The target is D-ribose pyranase from Yersinia pseudotuberculosis serotype IB.

Target sequence: MKKGVLLNADISAVISRLGHTDQIVIGDAGLPIPATTTRIDLALTRGVPGFLQVVDVVTQEMQVENAYLAEEIVKNNPQLHEALLVLLTQLEQRQENQIALRYISHEAFKEQTKQSRAVIRSGECSPFANIILGSGVTF

Starting binder: GNNPYYESEFGDYSKLFELMDEIEEIFGIKPSEKKYLYNKSKEQLEFRIEQVEEYVEVAKKAAQ

This is the structural model for those sequences.
């Protein structure tokens, strides 16, 4: 079997092809997924897999330089938002870089999602649990 | 909180403490120190201040 934390073949294939500034999206169970993007549907049932678990596993294999959140997460999902910020700090420490985090409207988030290489759907049922991750380089 | 005392070789952390206090006042949630207070240079501290200012701005807008 594959060594390491990330076992998913479809996600592994997408990450292996990422160039600098390419984007992927990890979303909750309700995020609209554009027909023009690759859909990677992990949702088994409500809350499985959780959003933060998917972000943690994916970012063990992906170099991240940019992140985008919908502004609405701050008011509507404040505890998950704070846990996500902790996860991003741990990722910065592992990568020895800084991740430029930006807040954009949910409408702008959905528009930017159209340009992503893939949208990974979690089973997360809490609101606005979505992130756009911008690929960096290790050199 | 009362944080004007926090200084380091990397700069004045008092602005970050003010911003963290604003977040806690709006939401009743203590922000993670790991995200906000762990900076290794003046440039990292300035970068963090700008990120947290954006967070606070969004939080204030939502509280209206």
């Amino acid at each position: 079997m594959k060594k390491g934390v990330l076992l998913n073949a479809d996600i592994s294939a997408v990450i292996s092809r990422l160039g600098h500034t390419d984007q992927i999206v990890i979303g909750d169970a309700g995020l609209p997924i554009p027909a023009t993007t690759t859909r990677i549907d992990l949702a088994l049932t409500r809350g499985v897999p959780g959003f933060l678990q998917v972000v943690d596993v994916v970012t063990q294999e992906m170099q991240v330089e940019n992140a985008y959140l919908a502004e609405e997460i701050v008011k509507n999902n404040p505890q998950l938002h704070e846990a996500l910020l902790v996860l991003l700090t741990q990722l910065e420490q592992r990568q020895e870089n800084q991740i430029a985090l930006r807040y954009i409207s949910h409408e702008a988030f959905k528009e930017q999602t159209k340009q992503s290489r893939a949208v990974i759907r979690s089973g997360e049922c809490s609101p606005f649990a979505n992130i756009i991750l911008g690929s960096g380089v290790t050199f | 909180g009362n944080n004007p005392y926090y200084e380091s070789e990397f700069g004045d952390y008092s602005k970050l403490f003010e911003l963290m206090d604003e977040i806690e006042e709006i939401f009743g949630i203590k922000p993670s120190e790991k995200k906000y207070l762990y900076n290794k240079s003046k440039e990292q501290l300035e970068f963090r201040i700008e990120q947290v200012e954006e967070y606070v701005e969004v939080a204030k807008k939502a509280a209206q």

All structures and binding outcomes here come from computation, not measurement.

## Variant 1: K35V and V58I

K35, on binder helix 2, rests against target L85, while V58 on helix 3 meets target E71, V74 and Y103. With K35V and V58I, the design is predicted to bind better. V35 reaches target V86 as well as L85, and I58 keeps the same partners. Fuller nonpolar packing probably outweighs two losses, binder E54's hydrogen bond to the target Y103 backbone and binder K61's salt bridge to target E71. Neither swap can be credited alone, and both enter the working design.

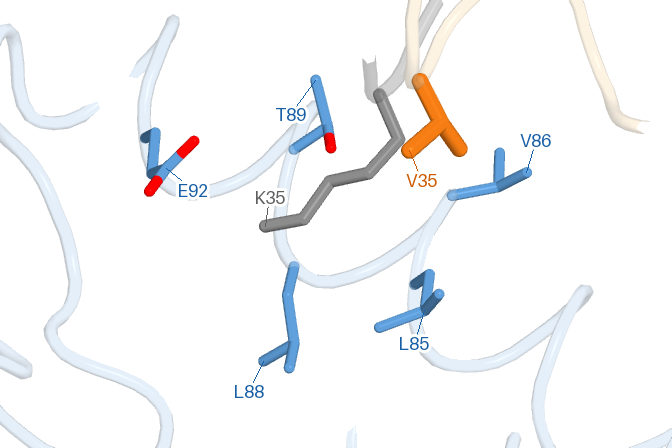
K35V near target L85, V86 and T89, with the old side chain gray, the new one orange and target residues blue. The close-ups each come from a single predicted structure, whose polar contacts are dashed; the text goes by what most predictions agree on, which may be fewer bonds.

## Variant 2: E33I

E33I replaces a helix 2 glutamate that has no lasting contact with the target. The result is probably a poorer predicted binder, and it is set aside. The isoleucine finds no partner either, while binder Y36 and Y55 lose hydrogen bonds to target E82 and binder S32 gains one. Any cost seems indirect.

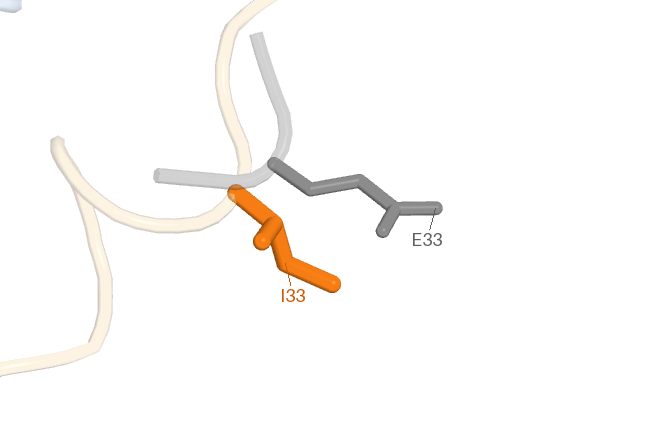
E33I, with no target residue near enough to draw.

## Variant 3: S32K

S32, in the loop before helix 2, only grazes target E82 and V86. S32K comes out behind in the prediction, so serine stays. The lysine lies against target V86 without forming a salt bridge to E82, and binder V35 trades target L85 for T89. The longer side chain may nudge helix 2 out of position.

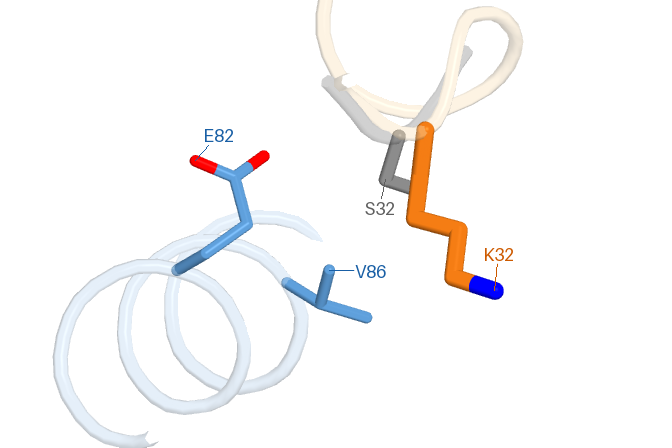
S32K beside target E82 and V86.

## Variant 4: F47L

F47L removes a helix 3 ring that lies across target Q98, I99 and A100. This variant is a better predicted binder and becomes the working design. L47 touches only target Q98, so the contacts do not explain the gain. Perhaps the smaller side chain fits more easily against this target loop.

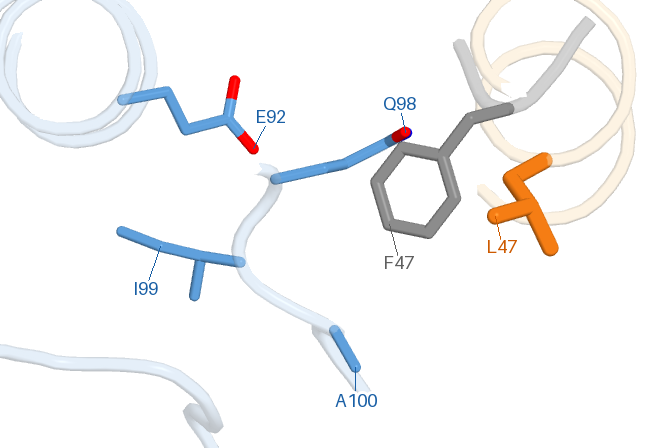
F47L with target E92, Q98, I99 and A100.

## Variant 5: E33I

E33I is now made with L47 in place, and the glutamate again has no steady target partner. Predicted binding is essentially unchanged, and the swap is not kept. I33 also stays clear of the target, as expected of a position outside the interface.

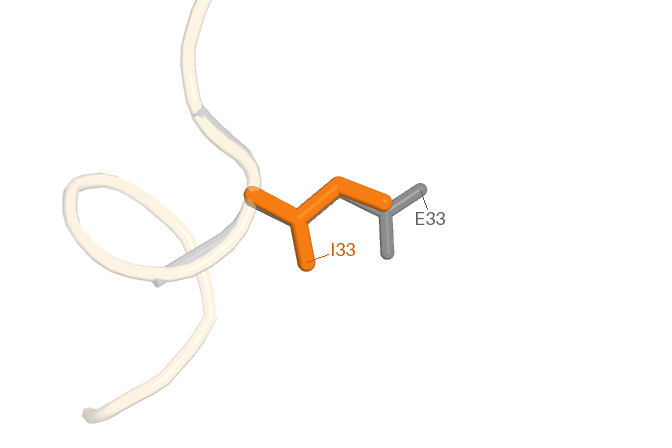
The E33I swap, with the target beyond drawing range.

## Variant 6: E9K and S32K

Two binder loops receive lysines: E9K at a position free of the target, and S32K where serine brushes target E82 and V86. The pair is predicted to bind worse and is dropped. K9 finds no partner, binder K32 and K34 both lean on target V86, and binder Y36 meets target E82. Given its earlier result alone, S32K is the likelier cause.

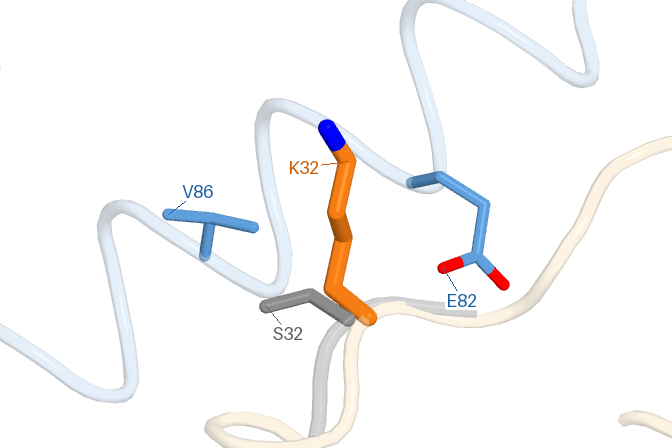
S32K with target residues E82 and V86.

## Variant 7: I29V and Q44E

I29V shortens a loop residue lying against target P78, Q79 and E82. Q44E charges a helix 3 residue that touches target Q98 and shares a backbone hydrogen bond with it. The variant falls far behind in the prediction and is discarded. It cannot be placed reliably on the target, so lost packing and the new charge both remain possible causes.

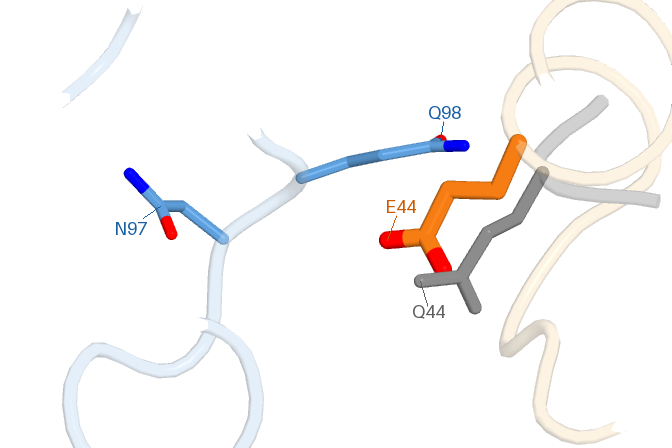
Q44E near target N97 and Q98.

## Variant 8: F27L and E33I

F27L trims a helix 1 residue that contacts target V74 and P78, and E33I again replaces the unengaged glutamate. Together they come out ahead in the prediction, and both join the working design. L27 just skims target V74, I33 remains free, and binder Y55 now presses against target E82. Since E33I alone made no difference on this background, F27L probably helps, alone or in combination, perhaps by letting its neighbours settle.

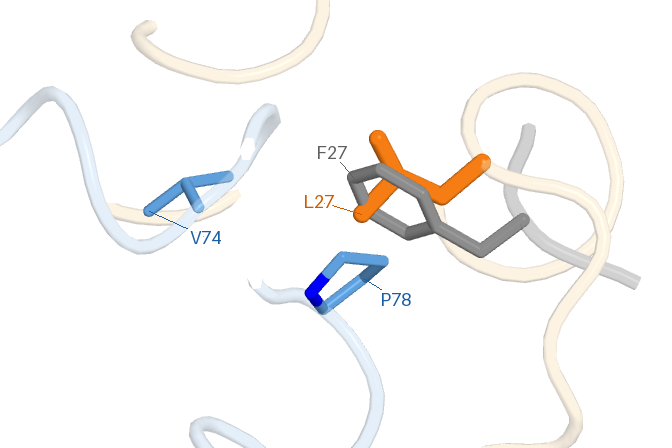
F27L beside target V74 and P78.

## Variant 9: I58Y and A59Y

On helix 3, I58 sits among target E71, V74 and Y103, and A59 lightly touches target V74. I58Y with A59Y gives a far poorer predicted binder, and neither is kept. No dependable binding mode emerges. Two adjacent rings are plausibly too bulky where the helix runs close to the target.

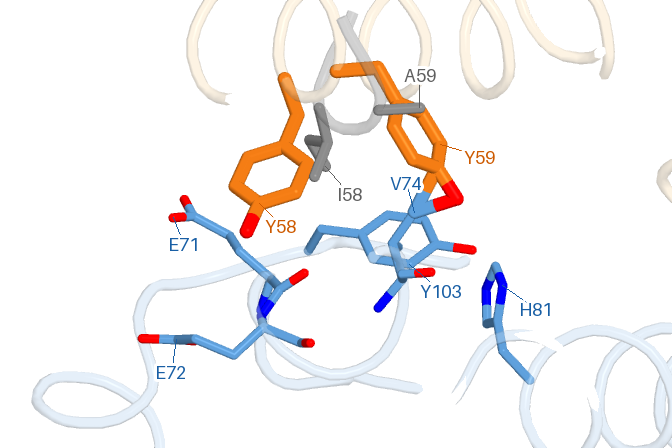
I58Y and A59Y with target E71, V74, H81 and Y103.

## Variant 10: P31N and Y55Q

P31N changes a loop proline that grazes target E82. Y55Q replaces the helix 3 tyrosine that contacts target V74, H81, L85 and Y103 and hydrogen-bonds to E82. Predicted binding is far worse, so the working design stands. The binder has no trustworthy placement. Losing the ring's broad packing is a likely reason, though removing proline may also loosen the loop.

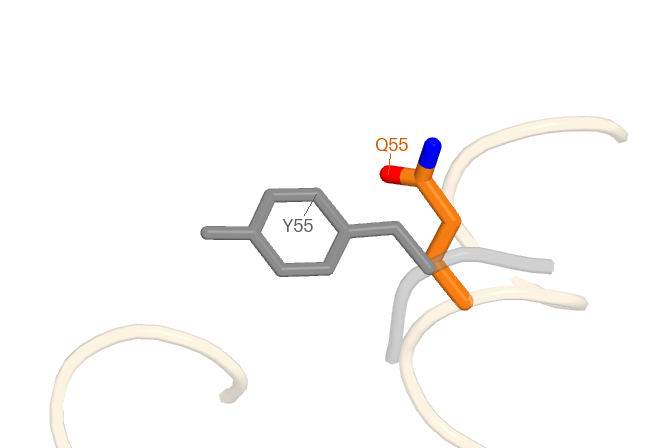
Y55Q, with the old binder laid onto the new pose and no target residue close enough to draw.

## Variant 11: R48N

R48, on helix 3, forms a salt bridge with target E92. R48N alone is predicted to bind far worse, and arginine stays. The complex no longer has a well-defined arrangement. Asparagine has neither arginine's charge nor its reach, which suggests that this bridge anchors the helix.

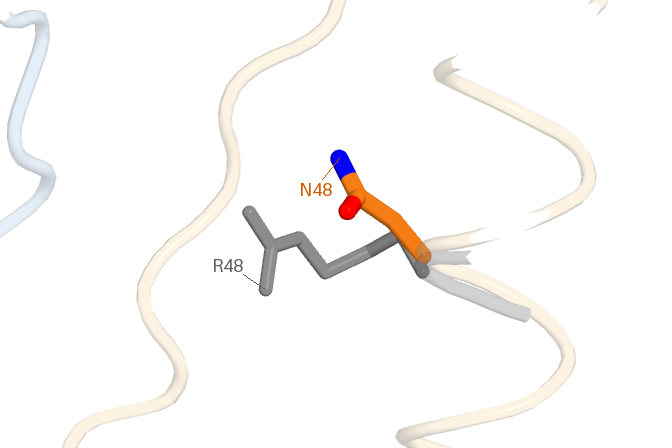
R48N, with the old binder overlaid on the new pose and no target residue in range.

## Variant 12: L27E

L27E puts an acid where leucine makes glancing contact with target V74. It is a poorer predicted binder and is not adopted. E27 lies near target E82, and the like charges probably repel. Binder Y38 gains hydrogen bonds to the target backbone, but binder I29 leaves target P78 and binder V35 leaves target L85 and V86.

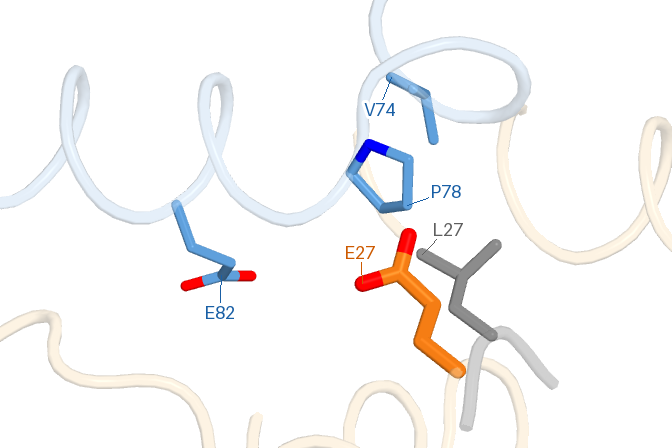
L27E with target V74, P78 and E82.

## Variant 13: L27T and I58K

L27T alters that same light contact with target V74, while I58K replaces the isoleucine nestled against target E71, V74 and Y103. The pair comes out far behind in the prediction and is dropped. With no credible docked structure, the cause is uncertain. Lysine could in principle pair with target E71, but its charge may sit badly beside V74 and Y103.

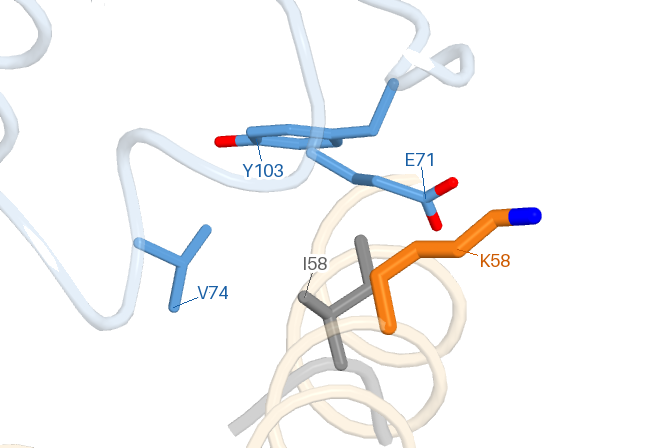
I58K among target E71, V74 and Y103.

## Variant 14: Q44L

Q44L makes a nonpolar residue of the glutamine that rests on target Q98 and shares a backbone hydrogen bond with it. This variant is predicted to bind far worse, so Q44 remains. The binder's position becomes uncertain. Leucine here and glutamate earlier both lack a side-chain hydrogen-bond donor, which hints that the amide matters.

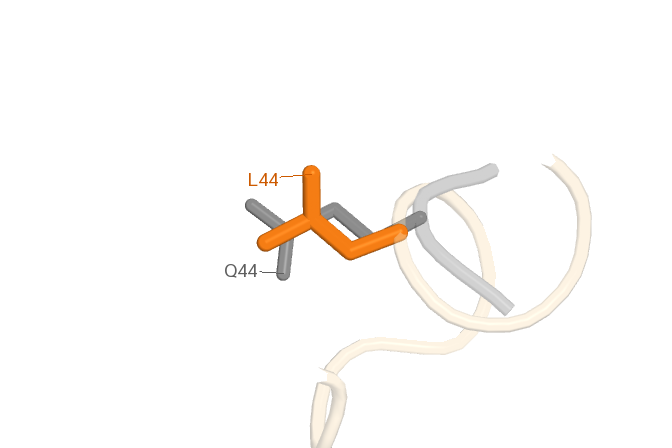
Q44L, with the old binder superposed on the new pose and no target residue near enough to show.

## Variant 15: I58R

I58R, on its own, changes the side chain facing target E71, V74 and Y103. It yields a far poorer predicted binder and is left out. Yet R58 makes a salt bridge to target E71 and a hydrogen bond to the target Y103 backbone. It gives up target V74, however, and binder V35, Y38 and Q44 each lose an interaction. The new polar bonds apparently cannot pay for the disturbed fit.

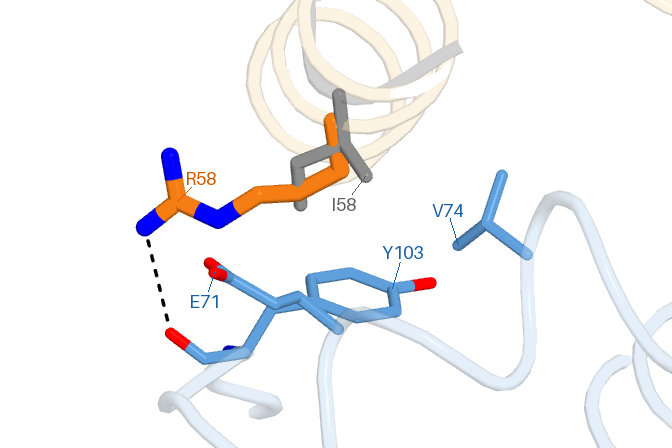
I58R with target E71, V74 and Y103.

## Variant 16: E43K

E43K reverses a charge on helix 3, at a position with no persistent target contact. The variant is predicted to bind better and becomes the working design. K43 has no steady partner either, so contacts offer no explanation. Longer-range attraction to acidic target residues such as E92 and E96 is one possibility.

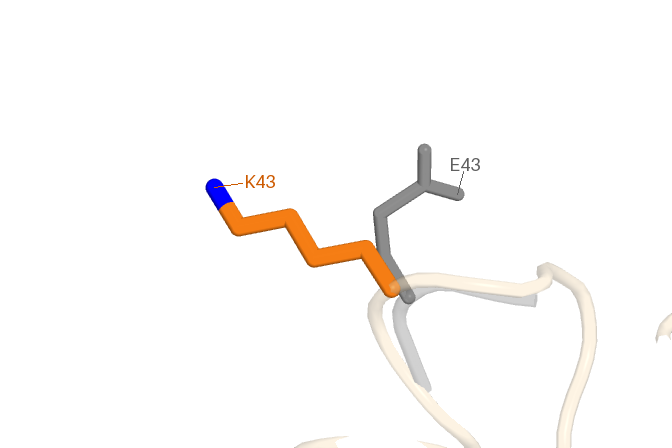
E43K, with no target residue within drawing distance.

## Variant 17: V35M and Q51A

V35M lengthens the helix 2 residue on target L85 and V86, and Q51A shortens the helix 3 residue on target L101. The combination lands far behind in the prediction and is discarded. Neither new side chain holds on to the target, binder Q44 loses target Q98, and binder Y55 loses target Y103. Other residues around helix 2 pick up contacts, suggesting a shifted binder, but either swap could be responsible.

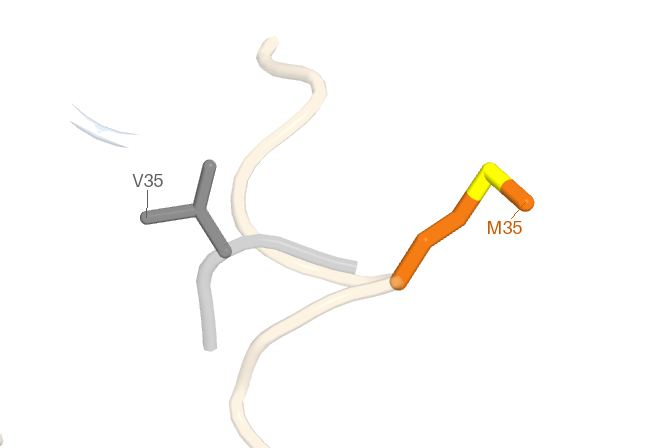
V35M, with the old binder laid over the new pose and no target residue close enough to appear.

## Variant 18: S32T and K34N

S32T adds a methyl to the loop serine that has a backbone hydrogen bond with target E82. K34N replaces a helix 2 lysine that brushes target T89. The prediction comes out about level, and the working design is unchanged. T32 keeps the bond and reaches target V86, while N34 skims target T89 and Q93. Binder A62 loses its backbone hydrogen bond to target K75, so small gains and losses may cancel.

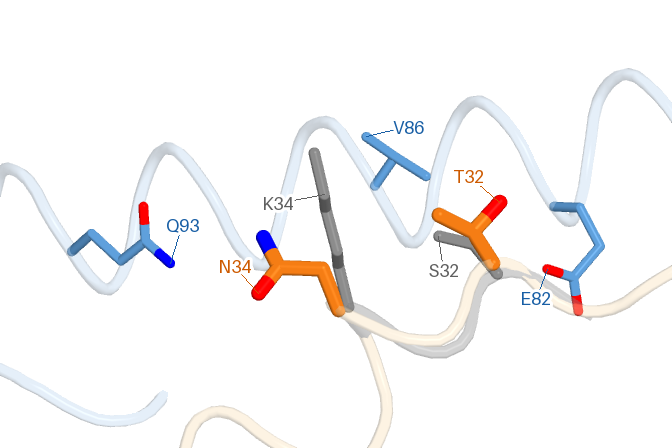
S32T and K34N with target E82, V86 and Q93.

## Variant 19: L47N and Y55T

L47N changes the leucine against target Q98, and Y55T removes the ring that spans target V74, H81, L85 and Y103, along with its hydrogen bond to E82. This is a far poorer predicted binder, and neither swap is kept. No reliable complex is found. Both variants lacking Y55 fare this way, which points to the tyrosine, although each carries a second swap.

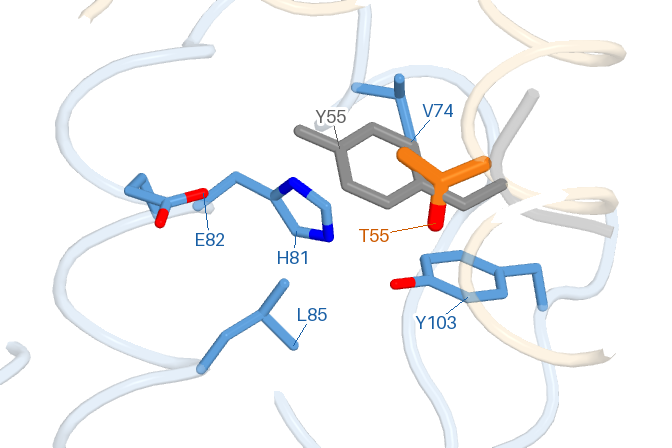
Y55T with target V74, H81, E82, L85 and Y103.

## The final design and what the target favors

Variant 16 is the best overall, carrying F27L, E33I, K35V, E43K, F47L and V58I. It is predicted to bind far better than the starting binder, with moderate confidence in the modelled interface.

Final binder: GNNPYYESEFGDYSKLFELMDEIEEILGIKPSIKVYLYNKSKKQLELRIEQVEEYVEIAKKAAQ

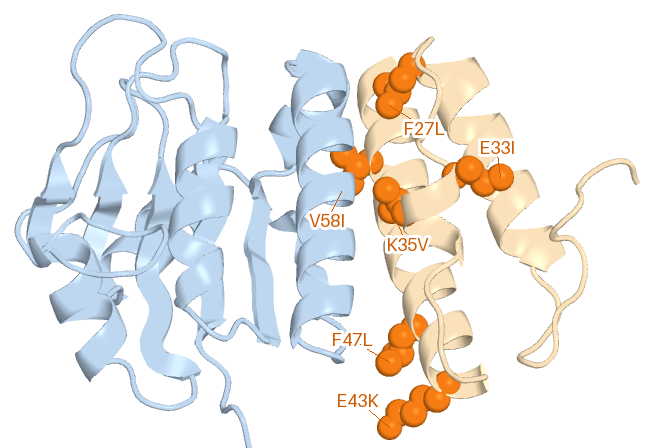
The final complex, with the target pale blue, the binder pale orange and side chains that differ from the start as orange spheres.

The predictions favor an interface carried mainly by binder helix 3. They prefer a tyrosine at 55 to cover target V74, H81, L85 and Y103 and bond to E82, and a branched nonpolar residue at 58 against target V74 and Y103. Toward the helix's start, they favor arginine at 48 for target E92, with glutamine at 44 and leucine at 47 against target Q98. Binder V35 on target L85 and V86, and binder I29 on target P78, extend the nonpolar contact. Lysine beats glutamate at binder position 43, and leucine seems to suit 27.

The predictions disfavor an acid at binder position 27 near target E82, lysine at 32, charge or aromatic bulk around 58, and giving up binder Q44, R48 or, probably, Y55. Extra contacts alone do not improve predicted binding: on this surface, a modest side chain that leaves its neighbours seated tends to do better than a larger one that adds bonds.